The target is the nitrogen fixation protein NifX from Chlorogloeopsis.

Target sequence: MKIAFATTDRINVNAHFGWAQEIDVYEISASGYNFVETLKFDGKSKKLEVESQQDESKIKTNKDSESDDKVAAKLEALADCAIVYVASIGGIPAAKLIKQGVMPVRPHSEQEDIAFILNKLVQTLQGNPPPWLRKALQK

Starting antibody Fv, numbered sequentially along each chain: VH: QVQLVESGGGVVQPGRSLRLSCAASGFTFSDYYMHWVRQAPGKGLEWVALITSGGGSEYYSDSVKGRFTISRDNSKNTLYLQLKSLRPDDTAVYYCVGFSFRKSASDSFHWGQGTLVTVSS VL: DIQMTQSPSSLSASIGDRVTITCRASRHIFKFLNWYQHKPGRAPKLLIYEASKLQAGVPSRFSGSGSGTDFTFTISSLQPEDFATYYCQQYFYRGFAFGGGTKVDIK

Co-folded model of the target and the binder:
């Protein structure tokens, strides 16, 4: 099954879903994990460039509220993923992901190591995975 | 005919500034992340900086952070490195390197021939 | 953050010898490893990409293997033109990291 990570360094889950310019995709099973691809998105717009001098909360709010097309592109690109790990996500994009069968997850820390998460998921698949993860395996 | 051609190297005194350029041709420059890699005399290869394909993000090695600035002009197919507060240990051949995950491996990497920077009094 | 540990740092060999160089990454880099040949006064020359794939125009005496963290580069029968310094390089994480190099000298 495919697991996605919003990351700027390929080490930590450290990016907001709406602002992420890159999302890394991995394939996992009970036997391990492997890197699949980096999904790339246009993170710049004329509105974002105009507002780049504003505080970070306004930029996040403005970005999330102003671009259904950008969210739609991410939703389409993630359609075959079971999980997407993000540092943060707005309620509307999260609900849309859940509706298409993609679980958005915020790790306990923005510094949560991607390899640590992948190893825990593989270990869970080797044991008794929870119902939502078992359902994702059927995807 | 893929080419990366560095220029702007030379001999400068410590504390001075220098600007390197890298002219690209024969490939779609805007598809590539661009890097600077250097080699000091008698030493190995050292990564210096990168800039994303659209120029939105820049990353630096700790040895140059705060002193060097990478930039690009996709309309001119040119990569730049501004070197400020130069030290003798910045003496090296500086290579321009292009990288893209989206290309086949034979087209993934392009290297220039390098330009020499010598920092001495 | 990513360190590439390359061994040996130098070796002496005769024409016709089999040469083996190893590289270890501090984090899993999958198959995203290059091997370069570097001679003084020239740009580094890519020999092997994706850990094991031979670059076009490179002789078949060069080979690579491994994935994850442990990688091996081999010259099956050393030729006069192969005396050079060899580098491994990861390209999975941002900010390429190079091994320290292996200088191959004539015995």
């Amino acid at each position: 099954m495919k697991i996605a990570f919003a990351t700027t360094d390929r080490i930590n889950v450290n990016a907001h879903f709406g602002w992420a310019q890159e999302i890394d995709v991995y394939e996992i099973s009970a036997s391990g994990y492997n890197f699949v691809e980096t999904l790339k998105f246009d993170g710049k717009s004329k509105k974002l460039e105009v507002e780049s001098q504003q505080d970070e909360s306004k930029i996040k709010t403005n970005k999330d509220s102003e671009s259904d097309d950008k969210v739609a592109a991410k939703l389409e690109a993630l359609a075959d993923c079971a999980i997407v790990y993000v540092a943060s996500i707005g309620g509307i994009p999260a609900a849309k992901l859940i509706k298409q069968g993609v679980m958005p997850v915020r790790p306990h820390s923005e510094q949560e190591d991607i390899a640590f998460i992948l190893n825990k998921l593989v270990q869970t698949l080797q044991g008794n995975p929870p119902p939502w993860l078992r359902k994702a395996l059927q995807k | 005919q893929v080419q990366l051609v560095e220029s702007g190297g030379g001999v400068v005194q410590p504390g001075r500034s220098l600007r390197l350029s890298c002219a690209a041709s024969g490939f779609t420059f805007s598809d590539y992340y661009m890097h600077w890699v250097r080699q000091a005399p008698g030493k190995g290869l050292e990564w210096v900086a990168l800039i994303t394909s659209g120029g939105g993000s820049e990353y630096y090695s700790d040895s140059v952070k705060g002193r060097f600035t990478i930039s690009r002009d996709n309309s001119k197919n040119t990569l730049y490195l501004q070197l400020k507060s130069l030290r003798p240990d910045d003496t090296a051949v500086y290579y321009c390197v292009g990288f893209s995950f989206r290309k086949s491996a034979s087209d993934s990497f392009h290297w220039g021939q390098g330009t020499l920077v010598t920092v001495s009094s | 953050d990513i360190q590439m540990t390359q061994s040996p740092s130098s070796l002496s060999a005769s024409i016709g010898d089999r040469v083996t160089i190893t590289c270890r990454a501090s984090r899993h880099i999958f198959k995203f490893l290059n091997w370069y040949q570097h001679k003084p006064g020239r740009a580094p020359k890519l020999l092997i990409y994706e850990a094991s794939k031979l670059q076009a125009g490179v002789p078949s005496r060069f080979s690579g293997s491994g994935s994850g963290t442990d990688f091996t580069f081999t010259i099956s029968s050393l030729q006069p033109e192969d005396f050079a310094t060899y580098y491994c390089q990861q390209y999975f994480y941002r900010g390429f990291a190079f091994g320290g190099g292996t200088k191959v000298d004539i015995k």

All structures and binding effects described here are inferred by computation, not observed in experiments.

Introducing light-chain F32L is predicted to lower binding to the target sharply. In the starting design, which serves as the template, this CDR-L1 phenylalanine rests against target F35. With leucine, the complex cannot be modelled reliably. Leucine is hydrophobic but smaller and branched, which suggests that the contact needs a broad, flat ring.

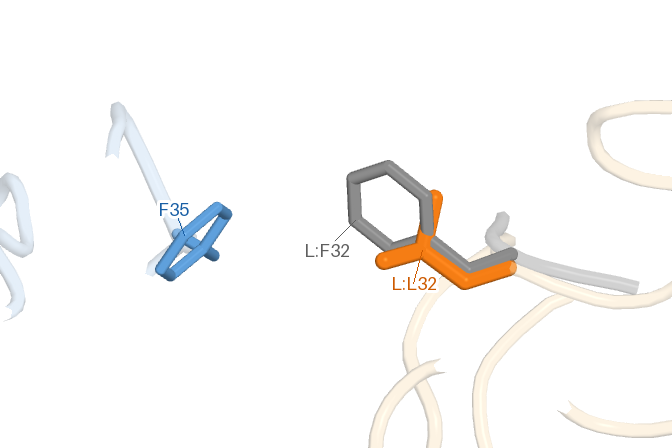
Light-chain F32L beside target F35, with the variant laid onto the template's pose and the old side chain in gray, the new one in orange and the target in blue. Only one of the repeated predictions is pictured each time, with dashes for its possible hydrogen bonds; the text counts only contacts that most of the models share.

Incorporating light-chain F32V and F92E is expected to reduce affinity greatly. Both phenylalanines touch target F35, and F92, in CDR-L3, also lies against target R10 and makes a backbone hydrogen bond with it. Glutamate could in principle pair with that arginine, but no dependable binding mode emerges. Removing two rings from around F35 is a likely cause, though their shares cannot be separated.

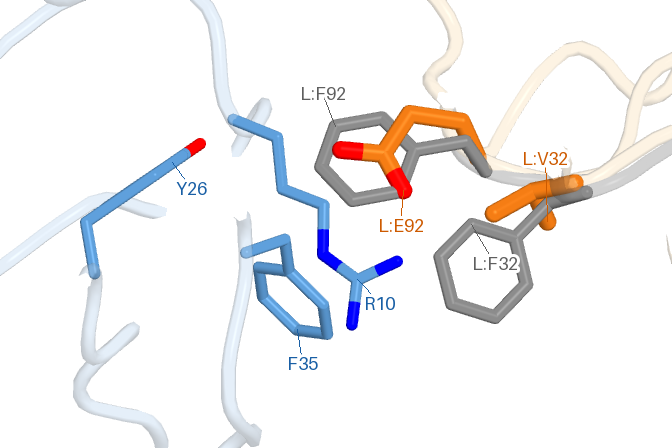
Light-chain F32V and F92E, laid onto the template's pose, with target R10, Y26 and F35.

By the model's reckoning, the variant with heavy-chain Y33E, G54D and A105S is a stronger binder than the template. The CDR-H1 tyrosine's hydrogen bond to target E22 is lost, and none of the new side chains, in CDR-H1, H2 and H3 respectively, holds a lasting contact. The gains appear at unedited CDR-H3 residues: F101, already against target R10, now reaches target F35, and R102 hydrogen-bonds to the backbone of target T38. The loop may sit differently, but no single edit can be credited. This variant becomes the template.

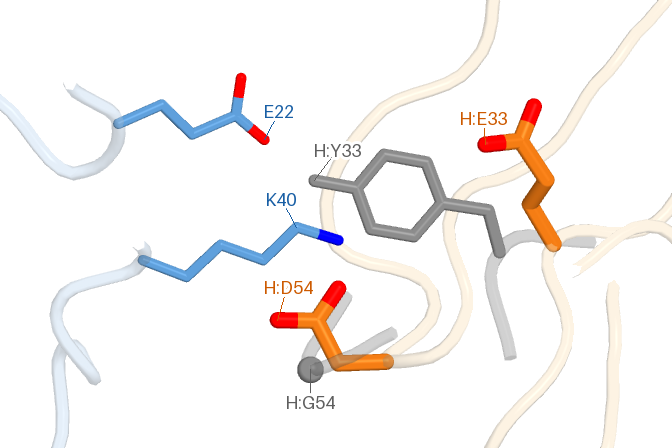
Heavy-chain Y33E and G54D with target E22 and K40.

With light-chain F92Y in place, the binder is predicted to bind the target far worse. The edit adds only a hydroxyl to the ring that meets target R10 and F35, yet the model can no longer place the antibody with confidence. The site may be too snug for an extra atom, or unable to satisfy a buried polar group. Being aromatic is apparently not enough here.

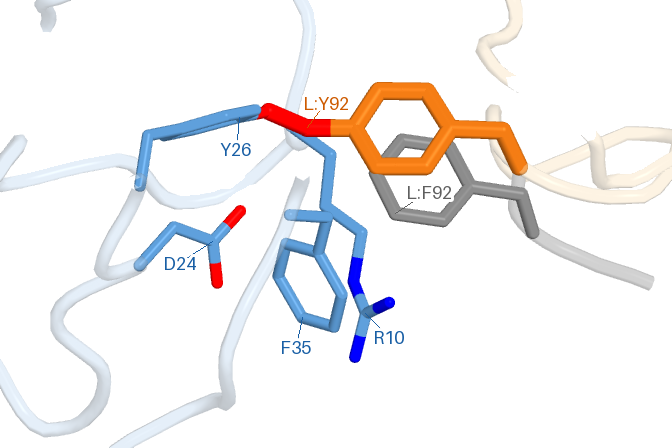
Light-chain F92Y with target R10, D24, Y26 and F35.

All told, the light-chain F30A variant binds the target more weakly in the prediction. This CDR-L1 phenylalanine spans the target strand residues Y26, Y33, N34 and F35, whereas alanine reaches only F35. Light-chain H28 picks up a contact with F35, but heavy-chain F101 loses its own, and heavy-chain R102 lets go of target T38. A methyl group presumably covers too little of this aromatic patch, and the effect seems to spread to the other chain.

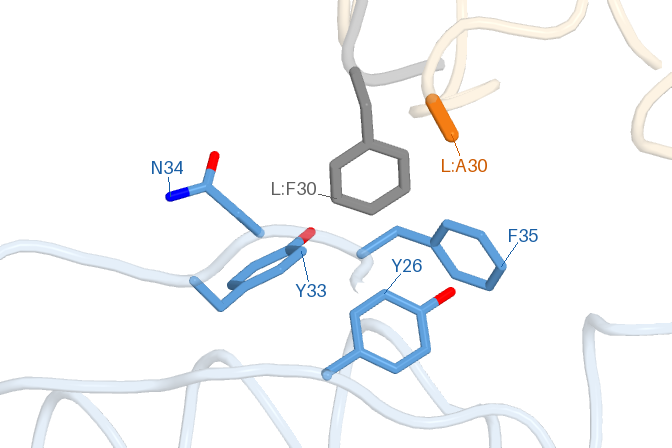
Light-chain F30A with target Y26, Y33, N34 and F35.

Introducing light-chain F30I and F92M is predicted to lower binding steeply. The template's rings at these positions together cover target R10, Y26, Y33, N34 and F35, and their replacement leaves the binding geometry unresolved. Both new side chains are nonpolar, so shape probably matters as well as hydrophobicity, though either edit could dominate.

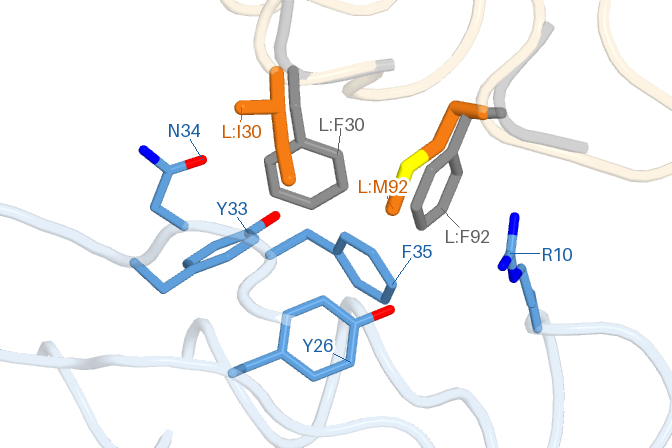
Light-chain F30I and F92M, laid onto the template's pose, with target R10, Y26, Y33, N34 and F35.

Incorporating heavy-chain F101L with light-chain F30H and Y93N is expected to reduce affinity severely. In the template, F101 meets target R10 and F35, F30 covers the strand patch, and Y93 in CDR-L3 lies along target R10 and I11. The variant has no trustworthy docked arrangement. Each replacement is smaller and two are more polar, so lost packing surface is a reasonable explanation for the set as a whole.

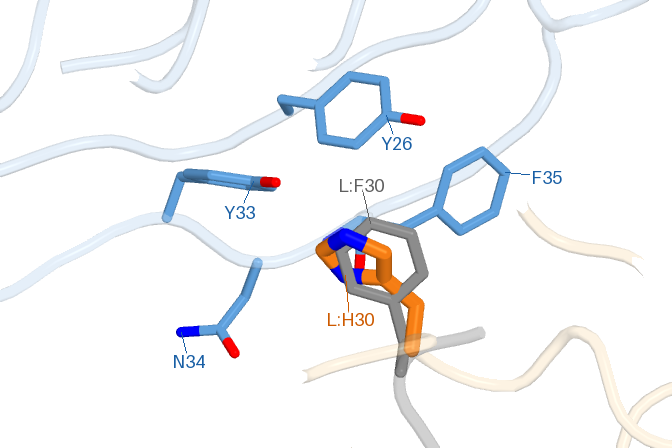
Light-chain F30H with target Y26, Y33, N34 and F35.

By the model's reckoning, the variant with light-chain F32L and F92L is a much weaker binder than the template. Two rings that touch target F35, one also touching target R10, give way to branched side chains, and where the antibody sits becomes uncertain. F32L alone already caused a large predicted loss in the starting design, so this result says little about leucine at position 92.

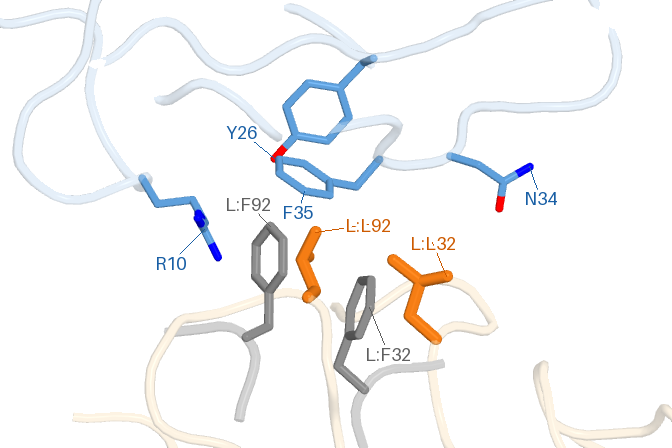
Light-chain F32L and F92L with target R10, Y26, N34 and F35.

With light-chain Y93L in place, predicted binding is far worse. The tyrosine lies against R10 and I11 in a target loop, while the leucine variant yields no convincing complex. Leucine might suit an isoleucine neighbour, but it lacks the aromatic face that can lie along an arginine. This single edit suggests that the ring matters, although a role for the hydroxyl is not excluded.

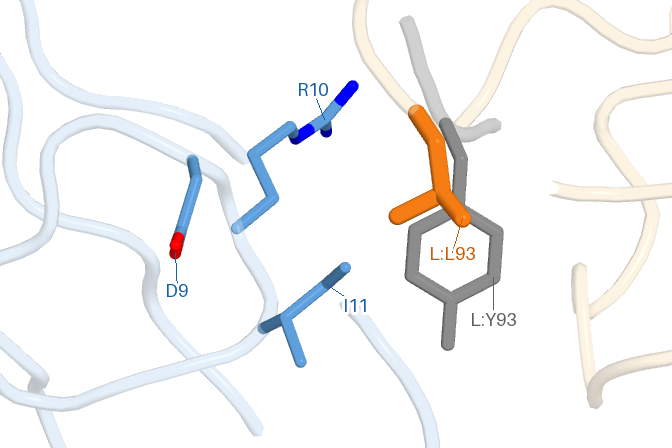
Light-chain Y93L with target D9, R10 and I11.

All told, the variant with light-chain R27H and F30Y is computed to bind the target much more weakly. R27, in CDR-L1, leans on target I11 and forms a salt bridge with target D113. Histidine is shorter and mostly uncharged, making it a poor substitute, while tyrosine brings a hydroxyl to the strand patch covered by F30. The model settles on no clear orientation, and either edit may be responsible.

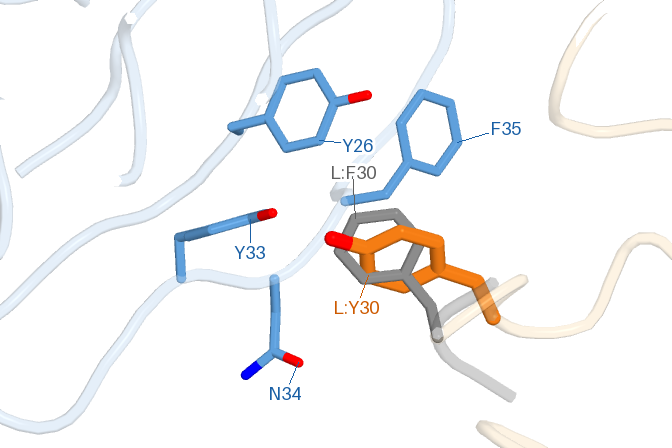
Light-chain F30Y with target Y26, Y33, N34 and F35.

Introducing heavy-chain F101L and light-chain F92N is predicted to lower binding drastically. Both template phenylalanines contact target R10 and F35, so the edits withdraw aromatic surface from the same two partners. No reliable interface remains to inspect. Leucine and the small, polar asparagine probably cannot fill that space, though neither is tested alone.

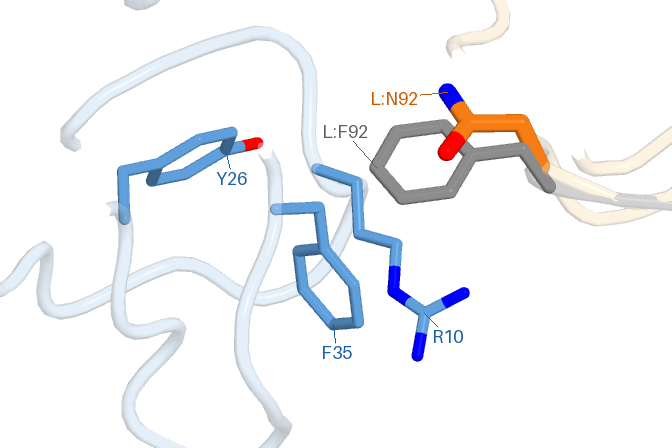
Light-chain F92N, laid onto the template's pose, with target R10, Y26 and F35.

Incorporating light-chain G95P is expected to boost affinity. Neither glycine nor proline at this CDR-L3 position keeps a contact with the target. The site directly follows light-chain F92, Y93 and R94, the last of which hydrogen-bonds to the backbone of target T8 and forms a salt bridge with target E22. Proline restricts the backbone and may hold these residues in a useful shape. Elsewhere, heavy-chain D54 gains a hydrogen bond to target Q21, while heavy-chain R102 loses its bond to target T38. This variant becomes the template.

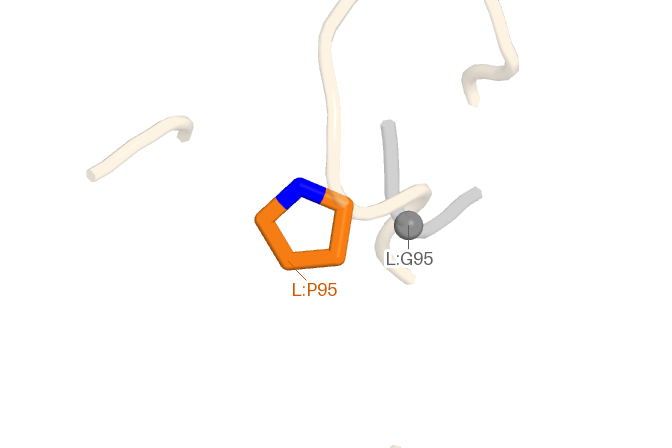
Light-chain G95P, with no target residue near enough to be drawn.

By the model's reckoning, the variant with heavy-chain D54A and light-chain Y93Q is a far weaker binder than the template. Alanine cannot make the aspartate's side-chain hydrogen bond to target Q21, and glutamine offers no ring to target R10 and I11. The antibody's placement becomes doubtful. The result fits the other replacements of Y93, but leaves the value of D54 itself open.

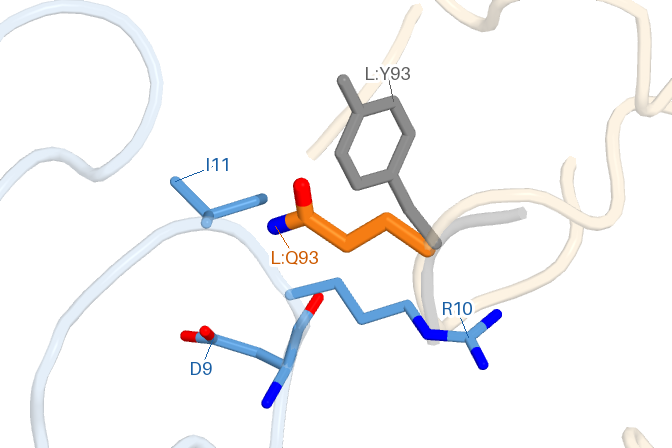
Light-chain Y93Q, laid onto the template's pose, with target D9, R10 and I11.

With heavy-chain G55S and K103T in place, the binder plausibly binds the target better, according to the prediction. Neither position, in CDR-H2 and CDR-H3 respectively, touches the target consistently before or after, so the contacts do not explain the gain. The edits remove a flexible glycine and a positive charge near contacting residues, which might influence loop shape or electrostatics. Both are carried forward.

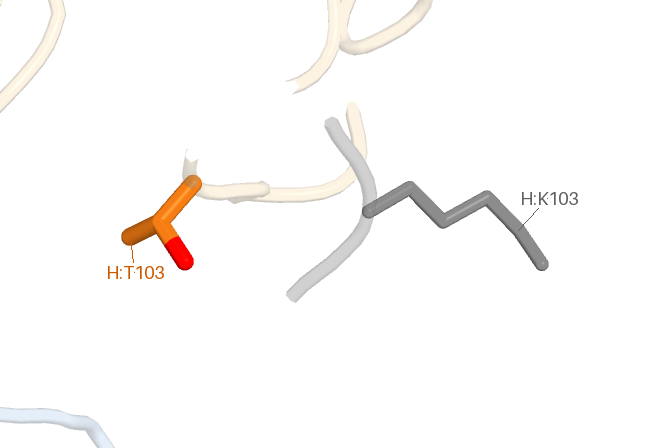
Heavy-chain K103T, with the previous binder laid onto the new pose and no target residue near enough to be drawn.

The best design overall carries heavy-chain Y33E, G54D, G55S, K103T and A105S with light-chain G95P. It is predicted to bind far better than the starting design, although its modelled interface is only moderately confident.

Final sequence: VH: QVQLVESGGGVVQPGRSLRLSCAASGFTFSDYEMHWVRQAPGKGLEWVALITSDSGSEYYSDSVKGRFTISRDNSKNTLYLQLKSLRPDDTAVYYCVGFSFRTSSSDSFHWGQGTLVTVSS VL: DIQMTQSPSSLSASIGDRVTITCRASRHIFKFLNWYQHKPGRAPKLLIYEASKLQAGVPSRFSGSGSGTDFTFTISSLQPEDFATYYCQQYFYRPFAFGGGTKVDIK

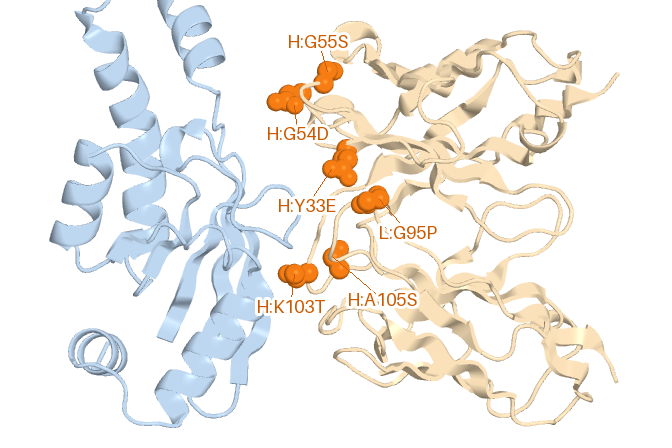
The whole final complex, with the target in pale blue, the binder in pale orange and the side chains that differ from the start as orange spheres.

The predictions favor a binder that gathers aromatic rings around target F35 and R10. Light-chain F30 covers target Y26, Y33, N34 and F35, light-chain F32 adds to the F35 contact, light-chain F92 and heavy-chain F101 each bridge R10 and F35, and light-chain Y93 covers R10 and I11. Single edits support phenylalanine at light-chain 30, 32 and 92 and tyrosine at 93, whereas the case for heavy-chain F101 rests on combined edits.

Around this core, the favored design offers long, positive side chains to the target's acids, with light-chain R27 meeting D113 and light-chain R94 meeting E22. Heavy-chain D54 supplies a hydrogen-bond acceptor for target Q21. None of these polar contacts is tested by a replacement on its own.

The predictions argue against trading the core rings for smaller, aliphatic or polar side chains, and against even an added hydroxyl at light-chain 92. They favor keeping that core intact and tuning the surrounding loops, with proline at light-chain 95 the one individually demonstrated gain in the model.